The target was the minor capsid protein, or a domain of it: MILVQELIHDPDFCDTFQLIRRVGSEWERGEQIVQTETLTLEGIISPATSKDIEMLPEGDRQTGMKAFYADVPMRLTDTEETSDVCVYRGKQYKLLQVFDYSSNGYYKAIGTMVGDADGV

The starting binder was a nanobody (VHH), numbered sequentially along its chain: QLQLVESGGGLVQPGGSLRLSCAASGFTSIVLWDAWVRQPHGKGLEYIATIQVEGDKKYYSDSVKGRFTISRDNAKNTLYLQMNSLKPEDTAMYYCARLVIEDGGLEAYKGQGTQVTVSS

Structure prediction before any mutation:
Amino acid sequence: MILVQELIHDPDFCDTFQLIRRVGSEWERGEQIVQTETLTLEGIISPATSKDIEMLPEGDRQTGMKAFYADVPMRLTDTEETSDVCVYRGKQYKLLQVFDYSSNGYYKAIGTMVGDADGV
Amino acid sequence: QLQLVESGGGLVQPGGSLRLSCAASGFTSIVLWDAWVRQPHGKGLEYIATIQVEGDKKYYSDSVKGRFTISRDNAKNTLYLQMNSLKPEDTAMYYCARLVIEDGGLEAYKGQGTQVTVSS
């Protein structure tokens, strides 16, 4: 049996994307300076399926959503500003849903495009 | 029910050619990519050729690039591997593999394999 974990770890068969993660903030001259960490992940990126979209509240359903599969967890918090952001081919994706498939060797996130990769 | 069945293996002299086939049946899921993998006796799996369904992108390992060609016939739901200029080091069990999105997650399937032996 081939395990998905074996496939998702092979850089010759996977694509790459970035995960921007807020790690803290500090104040300087009356402005909040958000500190982020950028991780480069190897994984699979696909269009979100109709099943992925149907699991979202109707107001969150949009075209152009993507599913991200990686062997590293992606974080979705109660406030979107502290959630991870995926960047793929120059586009940022705000995470709407995350799934723990670690029993199968990976994690999944559903993201919606929010703009070009602008930094932060 | 879900099946990948390889055929076309056999004994061939160095410099010869073989064409492997992989018939897929019972899949109703979204196919992300198909691949040929090989396992020389007593060694691990080596992913040698991949065809991604979206974009029809092909990848080849350095060990086979220029000699092997992966292709698909979507009407017959069949994957092919044309192997030319075969060498003794190509001797292995050859499997087809398929990665799909099934029930919201990733699933990988592998056939039973077909033996290729390159010997004088």

All structures and outcomes below were computed, not measured in an experiment.

## Mutant 1: positions 54, 104 and 105

After Glu54→Asp/Gly104→Lys/Gly105→Lys, the binder was predicted to hold the target more loosely than the parent sequence, meaning the best design so far. Binder Gly104 had made a backbone hydrogen bond to target Lys108, and Gly105 had grazed target Tyr101 and Tyr106. The mutant could not be placed reliably. Two lysines near target Lys108 may have brought crowding and charge repulsion.

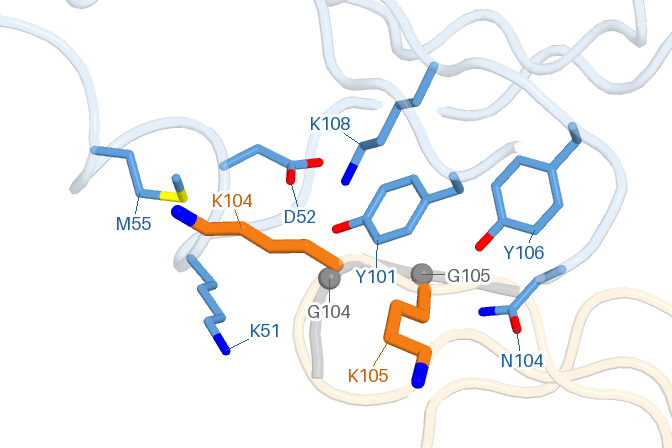
Gly104→Lys/Gly105→Lys overlaid on the parent pose near target Tyr101, Tyr106 and Lys108, with old side chains gray, new ones orange and target residues blue. These views use one predicted model apiece and draw its polar contacts as dashes; only those that persist from model to model count as bonds in the text.

## Mutant 2: positions 99, 103 and 106

Leu99→Ile/Asp103→Arg/Leu106→Phe showed a loss in predicted affinity relative to the parent sequence. Binder Leu106 had nestled against target Val4, Tyr69 and Tyr106, while binder Asp103 had formed a salt bridge with target Lys51. No dependable pose emerged. Phenylalanine may have fitted the leucine site poorly, or arginine may have repelled the lysine.

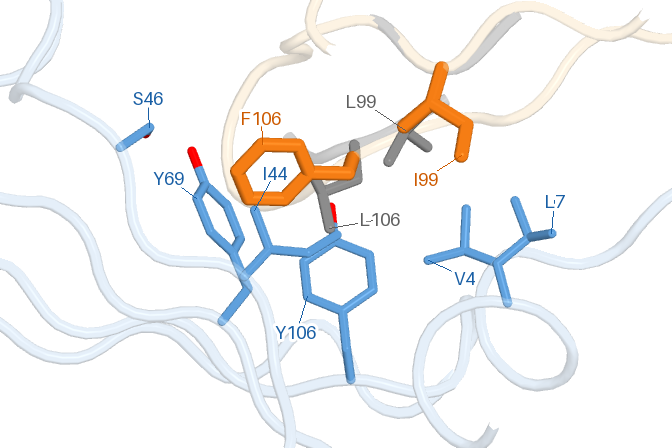
Leu106→Phe/Leu99→Ile overlaid on the parent pose, with target Val4, Leu7, Ile44, Tyr69 and Tyr106.

## Mutant 3: position 54

The short version for Glu54→Trp: likely no change in predicted binding. The glutamate had only brushed target Pro47, and tryptophan found no lasting partner. A large hydrophobic ring generally helps only when it has a surface to bury itself against.

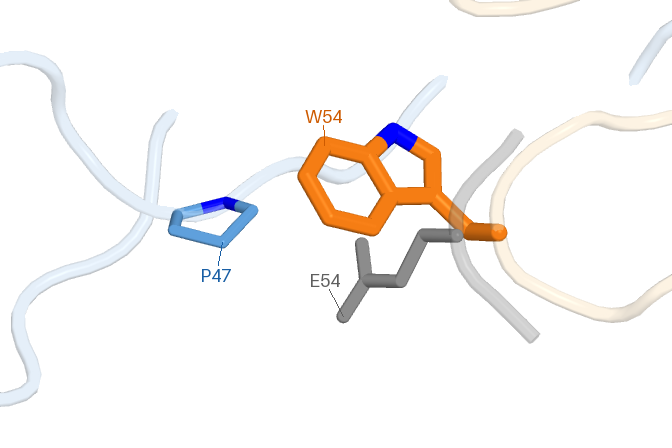
Glu54→Trp shown with target Pro47.

## Mutant 4: positions 54, 103 and 106

Bearing Glu54→Tyr/Asp103→Tyr/Leu106→Tyr, the binder was predicted to bind far less strongly than the parent sequence. The mutations removed the charge that had paired with target Lys51 and put a bulky phenol where leucine had met target Val4, Tyr69 and Tyr106. A poor fit there was plausible, but the pose was too uncertain to tell.

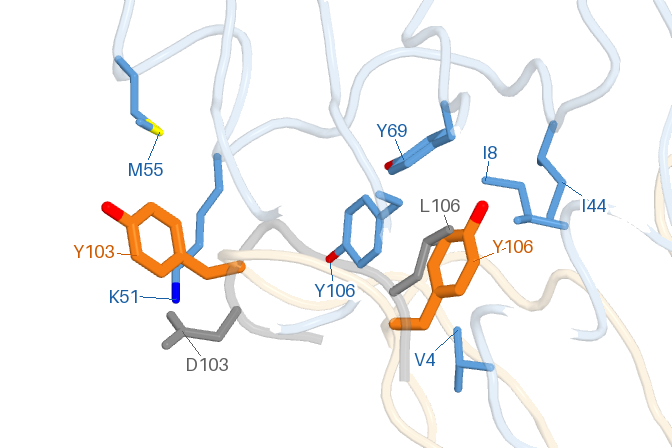
Leu106→Tyr/Asp103→Tyr with target Val4, Lys51, Tyr69 and Tyr106.

## Mutant 5: position 54

After Glu54→Pro, the modelled binder held on about as tightly as the parent sequence. The faint touch on target Pro47 disappeared, with nothing steady in its place. This position apparently tolerated both losing its charge and having its backbone constrained.

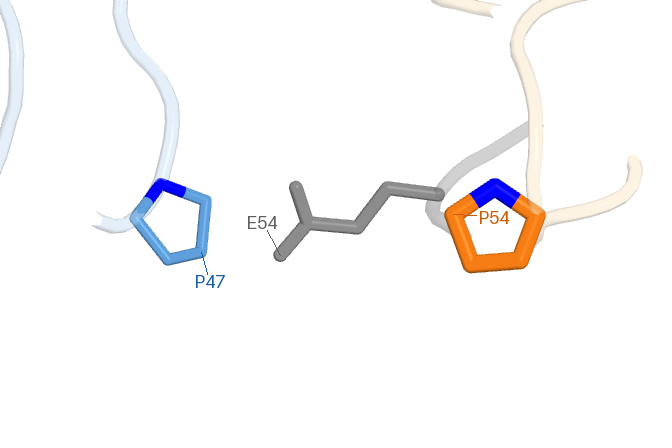
Glu54→Pro shown with target Pro47.

## Mutant 6: positions 59, 105 and 106

Tyr59→Phe/Gly105→Pro/Leu106→Asp brought a large loss in computed affinity against the parent sequence. Binder Tyr59 had rested on target Asp12, and binder Leu106 on the patch around target Tyr69. The mutant had no trustworthy pose. Burying aspartate against nonpolar side chains is costly, and proline may have distorted the neighbouring backbone hydrogen bond to target Tyr106.

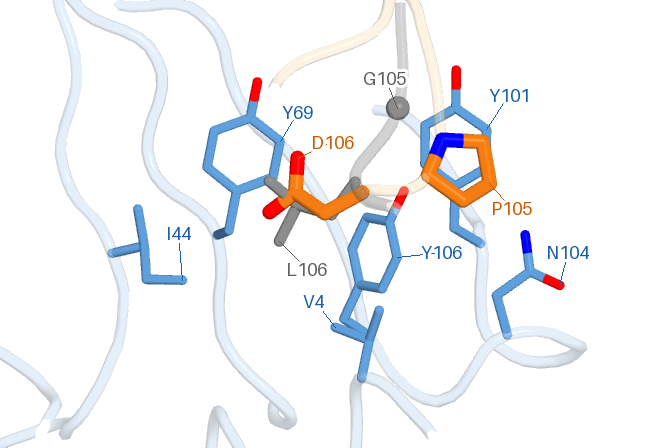
Leu106→Asp/Gly105→Pro overlaid on the parent pose, with target Val4, Tyr69, Tyr101 and Tyr106.

## Mutant 7: position 101

The short version for Ile101→Arg: binding was predicted to be worse than with the parent sequence. Isoleucine had packed against target Thr49, and the arginine mutant could not be positioned with confidence. Since this mutation came alone, it suggested that the site suited a compact nonpolar side chain better than a long, charged one.

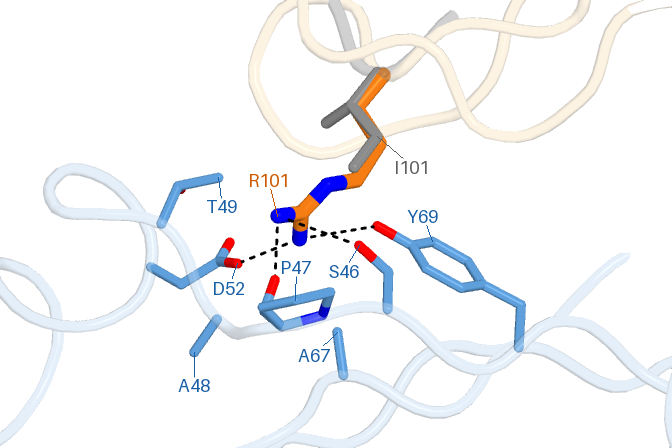
Ile101→Arg with target Ser46, Thr49, Asp52 and Tyr69.

## Mutant 8: positions 59, 103 and 105

Bearing Tyr59→Arg/Asp103→Lys/Gly105→Glu, the binder bound with essentially unchanged predicted strength. Binder Arg59 kept the packing against target Asp12 and added hydrogen bonds to the backbone of target Pro11 and Cys14. Binder Glu105 leaned on target Tyr101, and nearby loop residues gained contacts with target Tyr69 and Ile44, but the salt bridge to target Lys51 was gone. The added contacts yielded no net benefit, so the parent sequence stayed.

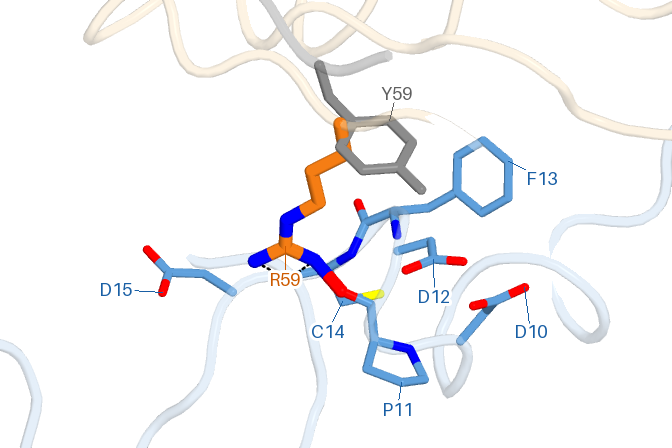
Tyr59→Arg with target Pro11, Asp12 and Cys14.

## Mutant 9: positions 50, 104 and 106

After Thr50→Ile/Gly104→Met/Leu106→Asn, the binder was expected to hold on far more loosely than the parent sequence. The original residues had contacted target Phe13, Lys108 and the Tyr69 patch, respectively. With no reliable pose, the cause remained open. Asparagine is a polar stand-in for leucine, and methionine may not have fitted where glycine had.

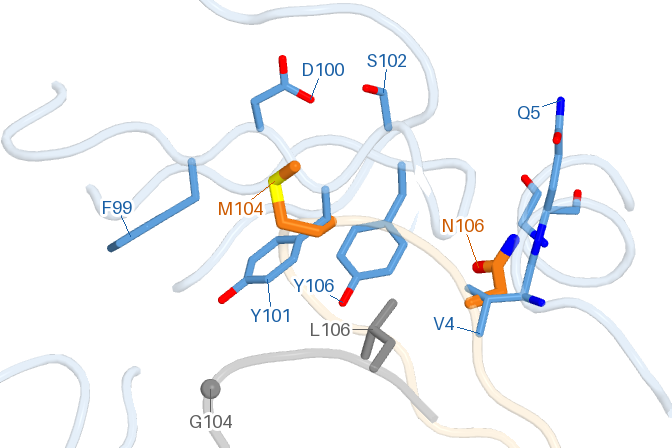
Leu106→Asn/Gly104→Met overlaid on the parent pose, with target Val4, Tyr101 and Tyr106.

## Mutant 10: position 103

Asp103→Gly showed parity with the parent sequence in predicted affinity. The salt bridge to target Lys51 gave way to glancing contacts with target Lys51 and Tyr101. That ion pair was apparently dispensable, as often happens when water competes well for both charges. Its loss alone was therefore unlikely to explain mutants 2 and 4.

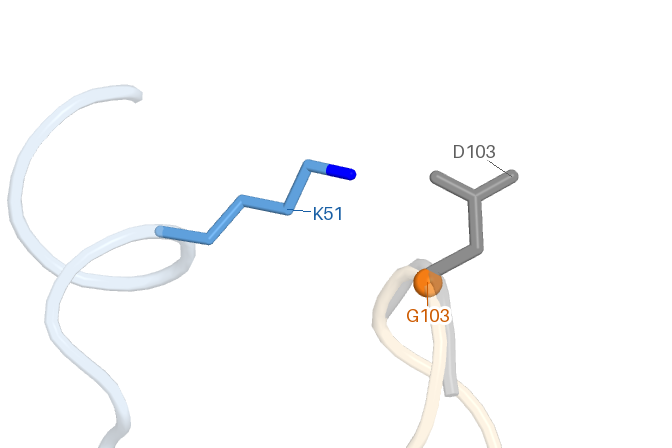
Asp103→Gly shown with target Lys51.

## Mutant 11: positions 59, 104 and 106

For Tyr59→Gly/Gly104→Tyr/Leu106→Val, the prediction in short was weaker binding than the parent sequence. Glycine removed the ring that had lain against target Asp12, and tyrosine added bulk beside target Lys108. Valine stayed hydrophobic but may have been too short to span target Val4, Tyr69 and Tyr106. The uncertain pose could not separate these explanations.

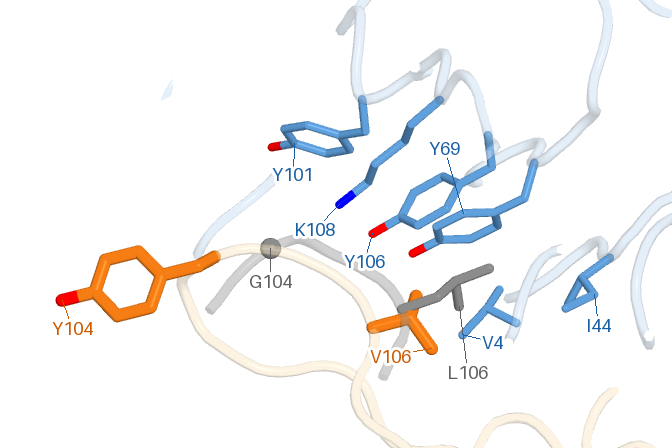
Leu106→Val/Gly104→Tyr with target Val4, Tyr69, Tyr106 and Lys108.

## Mutant 12: position 54

Carrying Glu54→Asp, the binder matched the parent sequence in computed binding strength. The shorter acid lost the marginal contact with target Pro47 and made no stable new one. This isolated one mutation from mutant 1, pointing to one or both lysines as the likely problem there.

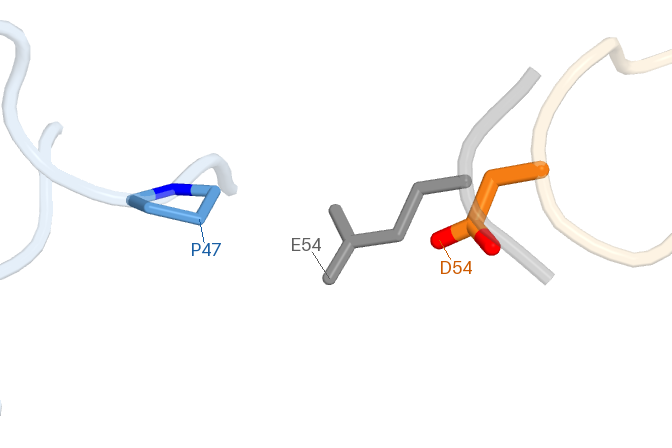
Glu54→Asp shown with target Pro47.

## Mutant 13: position 33

After Trp33→Leu, the binder was predicted to grip about as tightly as the parent sequence. Tryptophan had packed against target Leu7, whereas leucine only skimmed target Phe13. Other contacts may have compensated: binder Tyr47 hydrogen-bonded to target Glu6, binder Gln52 bonded to the backbone of target Phe13, and binder Leu99 settled against target Val4.

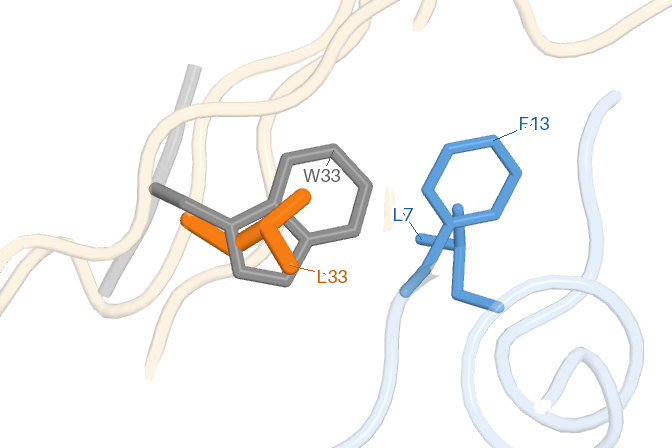
Trp33→Leu with target Leu7 and Phe13.

## Mutant 14: positions 30, 105 and 106

Ile30→Val/Gly105→Tyr/Leu106→Trp showed a steep drop in predicted affinity from the parent sequence. Binder Ile30 had scarcely reached target Thr49, so suspicion fell mainly on the two new aromatic rings. They may have overcrowded the surface around target Tyr69, Tyr101 and Tyr106, although no convincing pose was available to confirm it.

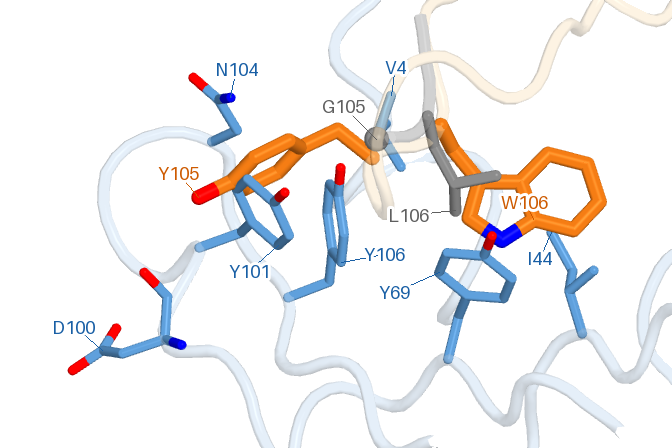
Leu106→Trp/Gly105→Tyr overlaid on the parent pose, with target Val4, Tyr69, Tyr101 and Tyr106.

## Mutant 15: position 108

The short version for Ala108→Asp: better predicted binding, and this mutant became the parent sequence. Alanine had touched only target Ile2. Aspartate packed against target Met1, Ile2 and Leu3 and hydrogen-bonded to the backbone of the latter two. Binder Trp33 also gained packing with target Cys14 and Ile44, and binder Tyr47 bonded to the backbone of target Ile2.

The target's opening residues led into a helix. Backbone NH groups at the start of a helix often lack partners, so a short carboxylate probably helped by capping them.

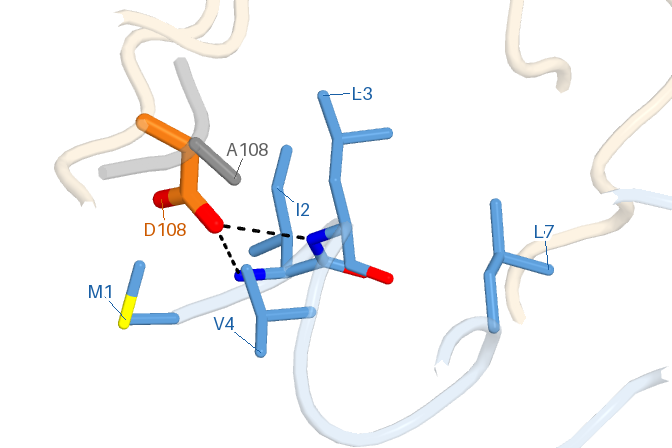
Ala108→Asp with target Met1, Ile2, Leu3 and Val4.

## Mutant 16: positions 33, 55 and 103

Bearing Trp33→Gly/Gly55→Arg/Asp103→Gly, the binder was predicted to bind more strongly than the Asp108 parent sequence, and all three mutations were kept. Binder position 55, previously without a steady contact, now hydrogen-bonded to the backbone of target Phe13 and Cys14. Binder Gly33 gave up tryptophan's packing against target Leu7, Cys14 and Ile44, and binder Gly103 lost the salt bridge to target Lys51.

The surroundings shifted too. Binder Gln52 packed against target Phe13, binder Tyr59 bonded to the backbone of target Asp12, binder Leu99 traded target Val4 for Leu3, and binder Tyr47 left target Leu7. Arginine is well suited to backbone carbonyls, and removing tryptophan may have let the surfaces resettle, but no single mutation could be credited.

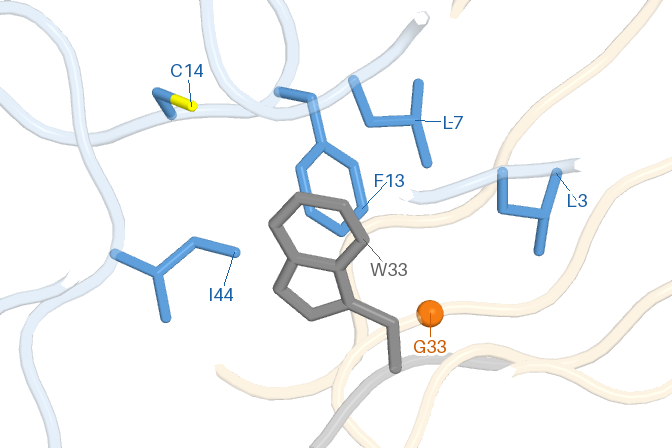
Trp33→Gly with target Leu3, Leu7, Phe13, Cys14 and Ile44.

## The resulting design and what the target favored

The best design overall carried Trp33→Gly/Gly55→Arg/Asp103→Gly/Ala108→Asp: QLQLVESGGGLVQPGGSLRLSCAASGFTSIVLGDAWVRQPHGKGLEYIATIQVERDKKYYSDSVKGRFTISRDNAKNTLYLQMNSLKPEDTAMYYCARLVIEGGGLEDYKGQGTQVTVSS

Its predicted binding was far better than that of the starting nanobody, with moderate confidence in the modelled interface.

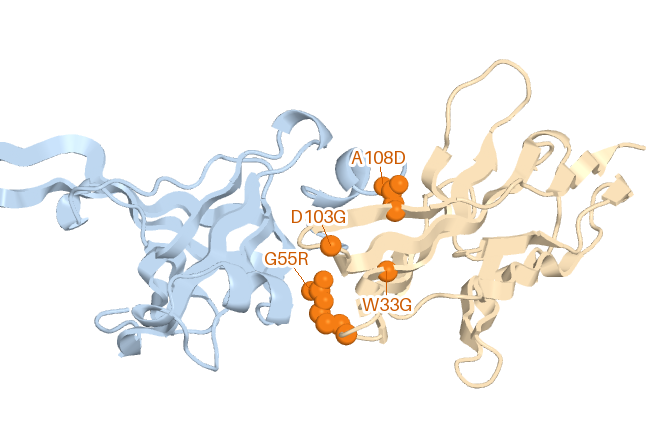
The whole final complex, with the target pale blue, the binder pale orange and side chains that differ from the start as orange spheres.

The predictions favored polar side chains able to reach the target's backbone. The clearest case was aspartate at binder position 108, which in the final design bonded to target Ile2, Leu3 and Val4. Binder Arg55 played a similar role at target Phe13 and Cys14, although it was never tested alone. Extra hydrogen bonds were no guarantee, as the mutant containing Arg59 showed.

The favored interface also kept its nonpolar packing: binder Leu106 against target Val4, Tyr69 and Tyr106, binder Tyr47 against target Ile2 and Leu3, and binder Thr50 and Leu99 against target Phe13. Binder Gly104 retained its backbone bond to target Lys108. Every mutant that replaced binder Leu106 or Gly104 fared worse, always alongside other mutations, so leucine and glycine remained the safest choices there.

Binder position 54 was indifferent to each single mutation tried, and neither Trp33 nor the Asp103 salt bridge was required. The predictions argued against arginine at binder position 101 and, less directly, against bulk at 104 or an aromatic, polar or shorter side chain at 106.